Interviewer: What surface of the target does this binder cover?

Designer: A patch of loops and strands, with some helix alongside, on a PD-(D/E)XK endonuclease-like domain-containing protein from Rhodobacterales. The binder is a nanobody. All the structures and outcomes here are computed predictions, untested by experiment.

Interviewer: The target sequence is: MQKFSAHFDYETAARARGHRHIAGVDEVGRGPLAGPVTAAAVTRSLPDWTFRPAPLLPREVVALSPSDLGGAKSLPGEPPSPDAAVRARGTALHLLLERLPSLDRADWQGQAAALIPDPVLAADVLAEARAVLDDPTLGFLFAPDTLAEVAVTGLWLGRPVTGSIDRLIVTPDRVLIVDYKSNAVIPPDPASVPEGILRQLGAYAQVLGQIYPDRRIETAVLWTRAPWFMSLPPGIVRGALSRATIPRATIP

The starting nanobody, our first working design, is: EVQLVESGGGLVQPGGSLTLSCAASGFTFSNSYMAWYRQAPGKKRELVAGIYKNGYTDYADSVKGRFTISRDNAKNSVYLQMNSLRAEDTAVYYCAAQEQSADYWRPSKYYWGQGTLVTVSS

Numbering runs sequentially along each chain, without an antibody scheme. What comes of mutating the binder's tryptophan 105 to tyrosine?

Designer: It comes out about level in the prediction, so tryptophan stays. In CDR3, Trp105 rests against the target's Ile169, Thr171, Arg174 and Leu176. Tyrosine keeps only Arg174, and the binder's Tyr33 loses target Pro188. Apparently the larger ring's extra reach is not essential.

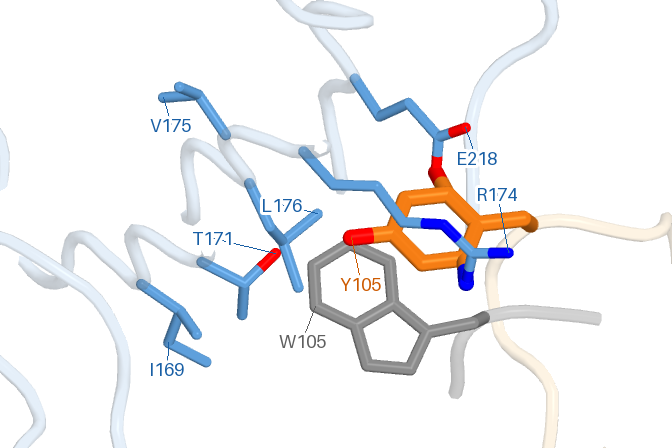
Tryptophan 105 to tyrosine, with the old side chain gray, the new one orange, and target residues including Ile169, Arg174 and Leu176 blue. Each close-up shows one of several predicted models, with close polar atoms joined by dashes; only those that persist from model to model count as bonds in the text.

Interviewer: What about lysine 53 to glutamine, in CDR2?

Designer: That variant falls behind. Lys53 forms a salt bridge with the target's Asp135 and a hydrogen bond to its Thr137, while the variant has no reliable predicted placement. Glutamine can hydrogen-bond but is neutral, which suggests the charge matters.

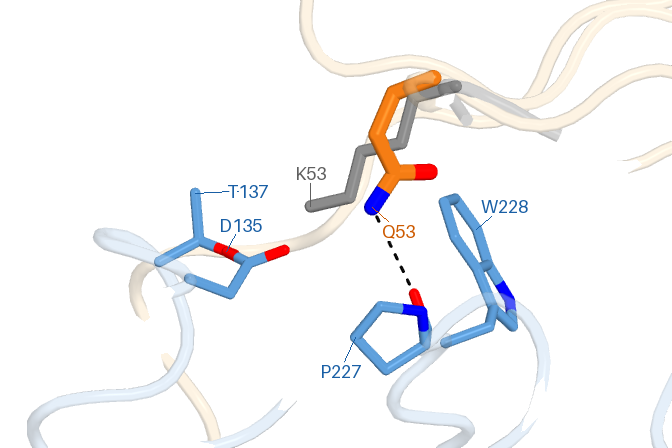
Lysine 53 to glutamine, beside target Asp135, Thr137 and Trp228.

Interviewer: And tyrosine 110 to alanine, in CDR3?

Designer: The prediction puts it behind. Tyr110 hydrogen-bonds to the backbone of target Pro188, which alanine's methyl group cannot do. Losing that polar reach may be the cost, though the variant's own contacts are uncertain.

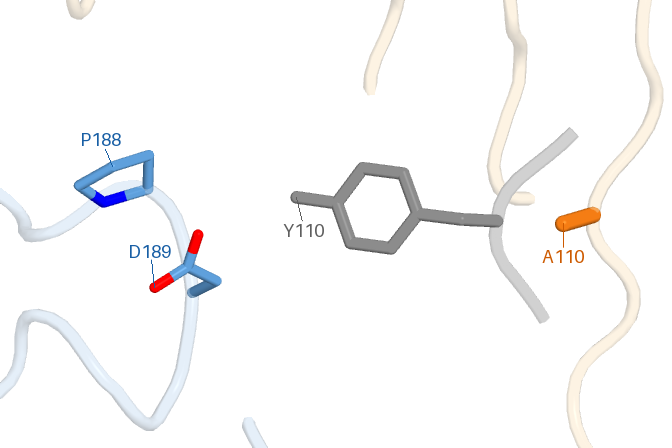
Tyrosine 110 to alanine, near target Pro188 and Asp189.

Interviewer: Suppose tyrosine 33 to histidine comes with tryptophan 105 to leucine?

Designer: Together they come out behind. Tyr33, in CDR1, lies against the target's Pro188 and Trp228, while Trp105 covers the patch around target Leu176. Both replacements are smaller and might fill those spaces less well, but no dependable arrangement emerges, and neither mutation can be blamed alone.

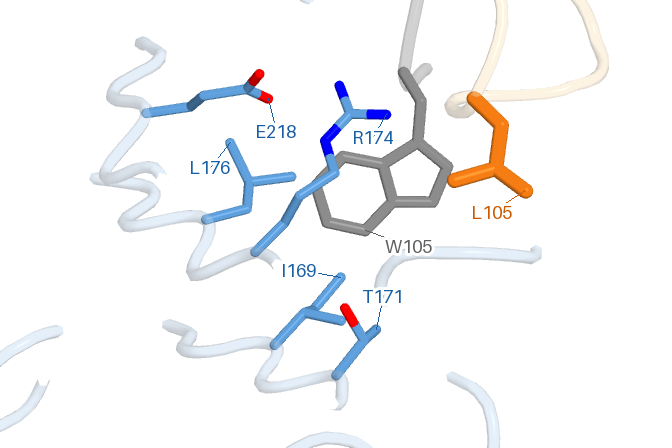
Tryptophan 105 to leucine, laid onto the earlier design's pose, with target Ile169, Arg174 and Leu176.

Interviewer: How about aspartate 103 to glutamate with arginine 106 to leucine?

Designer: The prediction is essentially unchanged, and neither is kept. These CDR3 positions make no lasting contact with the target before or after, which may explain the tolerance.

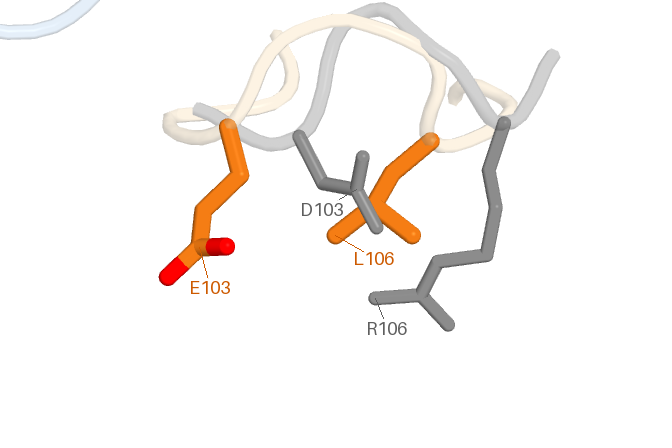
Aspartate 103 to glutamate and arginine 106 to leucine, with no target residue close enough to draw.

Interviewer: And arginine 106 to glycine, by itself?

Designer: It comes out behind. Contacts don't explain this, since Arg106 has no steady target partner and the variant cannot be placed with confidence. As leucine is tolerated in the paired variant, glycine's flexibility may unsettle this part of the loop.

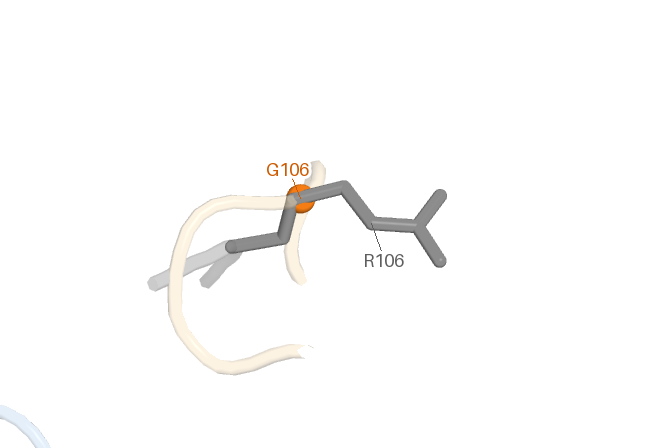
Arginine 106 to glycine, laid onto the earlier design's pose, with no target residue within drawing range.

Interviewer: What happens with tyrosine 52 to phenylalanine plus tyrosine 104 to glycine?

Designer: This pair comes out ahead in the prediction and becomes the working design. In CDR2, Phe52 keeps the ring's packing against target Ile186, Ala226 and Trp228, giving up the hydrogen bond to the backbone of target Pro187. In CDR3, Tyr104 leans on the target's Phe140 and Ile169, whereas glycine only grazes its Phe140, Phe229 and Ser231. The binder's Trp105 also loses target Thr171.

Those losses don't account for a gain. Perhaps the hydrophobic patch suits a ring without a hydroxyl, or glycine lets CDR3 settle differently, but the two effects cannot be separated.

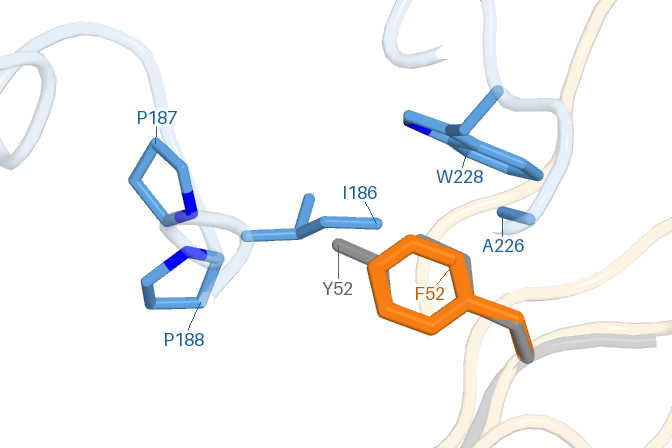
Tyrosine 52 to phenylalanine, among target Ile186, Pro187, Ala226 and Trp228.

Interviewer: From there, what does glycine 104 to arginine do?

Designer: It finishes roughly even, so glycine stays. Arginine turns glancing contact into packing against target Phe140, Ile169 and Leu176, but the binder's Trp105 loses Ile169. The neighbors may simply be trading the same surface.

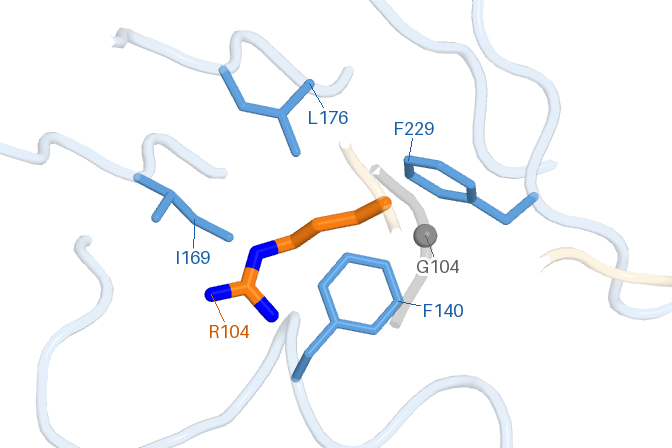
Glycine 104 to arginine, with target Phe140, Ile169 and Leu176.

Interviewer: And aspartate 58 to lysine, in CDR2?

Designer: That lands behind the working design. Asp58 only brushes the target's Val185 and Ile186, and the variant has no trustworthy pose. Reversing the charge might disturb the local electrostatics, but such faint contacts leave the cause open.

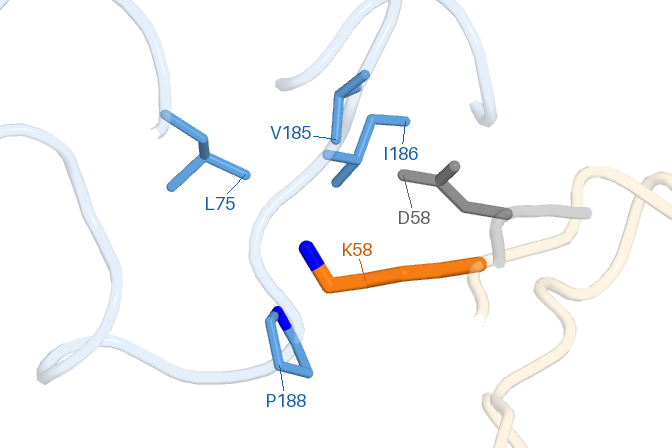
Aspartate 58 to lysine, near target Val185, Ile186 and Pro188.

Interviewer: What about serine 32 to tryptophan, in CDR1?

Designer: It comes out far behind in the prediction. Little Ser32 just reaches target Trp228, and with tryptophan there the nanobody finds no convincing fit. A plausible reading is that there is no room for a bulky ring.

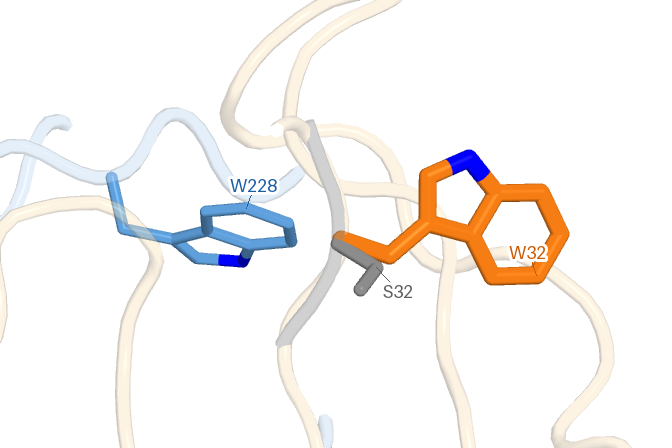
Serine 32 to tryptophan, laid onto the earlier design's pose beside target Trp228.

Interviewer: How does lysine 53 to valine fare?

Designer: Far behind. In the working design, Lys53 pairs with target Asp135, hydrogen-bonds to Thr137 and lies along Trp228. The variant's placement is unresolved, but short, nonpolar valine can form neither polar link. Together with the glutamine result, this points to a need for a long, positive side chain.

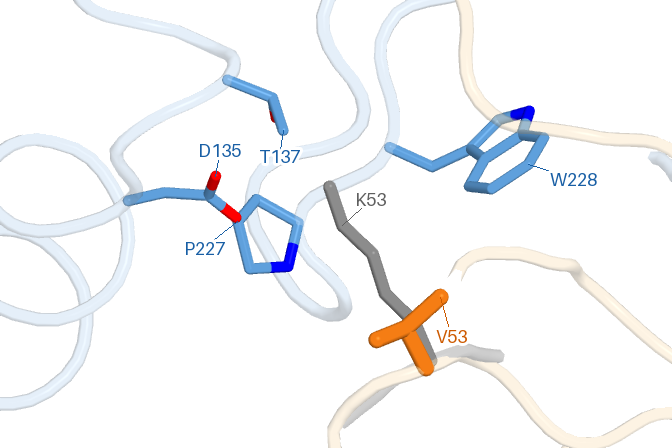
Lysine 53 to valine, with target Asp135, Thr137 and Trp228.

Interviewer: And glutamine 98 to arginine with glutamate 99 to proline?

Designer: The prediction leaves that pair far behind. At the start of CDR3, Gln98 sits against target Trp228 and Glu99 skims it, while the new contacts cannot be read reliably. Arginine could crowd that tryptophan, or proline could distort the loop, and either or both may be responsible.

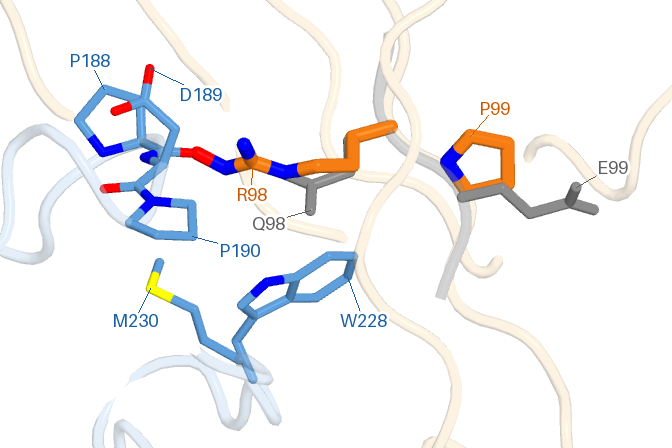
Glutamine 98 to arginine and glutamate 99 to proline, near target Pro188, Trp228 and Met230.

Interviewer: What does phenylalanine 52 to methionine give?

Designer: A variant that comes out far behind. Phe52 nestles against target Ile186, Ala226 and Trp228, whereas methionine yields no well-defined complex. Tyrosine and phenylalanine both fit here, so the site seems to want a flat, rigid ring, which a flexible hydrophobic chain cannot supply.

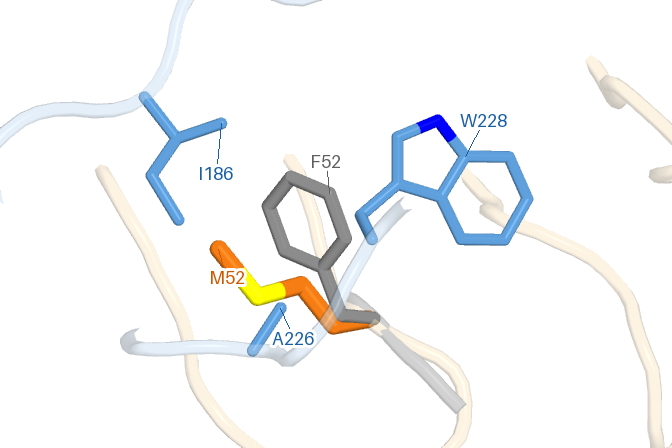
Phenylalanine 52 to methionine, laid onto the earlier design's pose, with target Ile186, Ala226 and Trp228.

Interviewer: And asparagine 54 to histidine, in CDR2?

Designer: It comes out far ahead in the prediction and is carried forward. Asn54 touches target Ala226 and hydrogen-bonds to its backbone. Histidine instead hydrogen-bonds to target Asp135 and rests on Pro227. Nearby, the binder's Tyr56 gains packing against target Arg225 and Ala226, and its Asp58 gains a hydrogen bond to the backbone of target Ile186. A ring that can both pack and hydrogen-bond may seat the whole loop better.

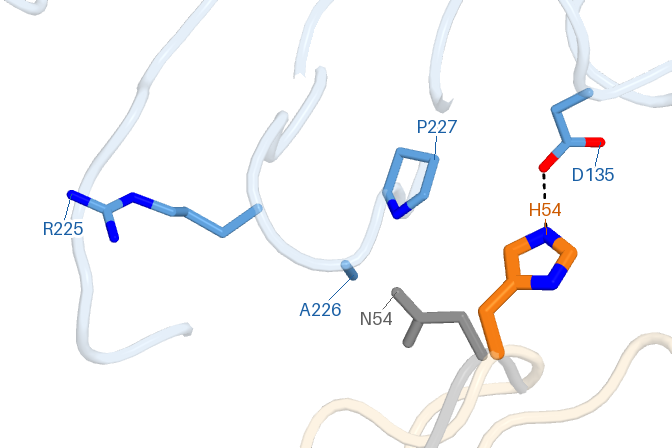
Asparagine 54 to histidine, with target Asp135, Ala226 and Pro227.

Interviewer: What about tyrosine 110 to lysine?

Designer: That comes out ahead and joins the working design. By this stage Tyr110 lies against target Asp189, and lysine keeps that contact while adding a salt bridge. The binder's Ser101 also gains a backbone-to-backbone hydrogen bond with target Phe229, and its Trp105 bonds to the backbone of target Leu232. Given the alanine result, this position probably benefits from reach, and more so with a complementary charge.

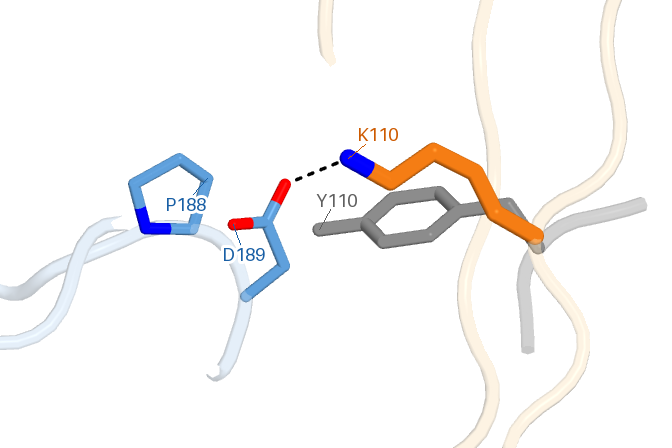
Tyrosine 110 to lysine, beside target Pro188 and Asp189.

Interviewer: Which design is best overall?

Designer: The one combining tyrosine 52 to phenylalanine, asparagine 54 to histidine, tyrosine 104 to glycine and tyrosine 110 to lysine. It comes out far ahead of the start, with a confidently predicted interface.

Its sequence is: EVQLVESGGGLVQPGGSLTLSCAASGFTFSNSYMAWYRQAPGKKRELVAGIFKHGYTDYADSVKGRFTISRDNAKNSVYLQMNSLRAEDTAVYYCAAQEQSADGWRPSKKYWGQGTLVTVSS

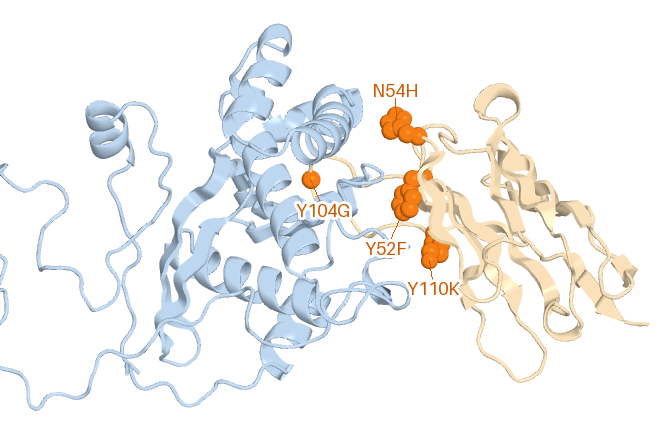
The whole final complex, with the target pale blue, the binder pale orange, and side chains that differ from the start as orange spheres.

Interviewer: So what does this target want from a binder?

Designer: The predictions favor aromatic packing around the target's Trp228, Ile186, Pro188 and Ala226, supplied by the binder's Tyr33, Phe52 and Tyr56. Around that core, they favor partners for the target's acidic groups: Lys53 and the hydrogen-bonding ring of His54 for Asp135, and Lys110 for Asp189.

CDR3 extends the modelled interface. Its polar Gln100 and Ser101 hydrogen-bond to the target strand at Phe229, its Asp103 pairs with target Arg174, and its Trp105 now covers target Glu218, Ser231, Pro233 and Pro234. No variant isolates the value of those contacts, and a large side chain at binder position 104 appears dispensable.

On the binder, the predictions argue against bulk at 32, a flexible chain in place of the ring at 52, a neutral residue at 53, lysine at 58, glycine at 106 and alanine at 110. They also disfavor histidine 33 with leucine 105, and arginine 98 with proline 99, though those are judged only as pairs.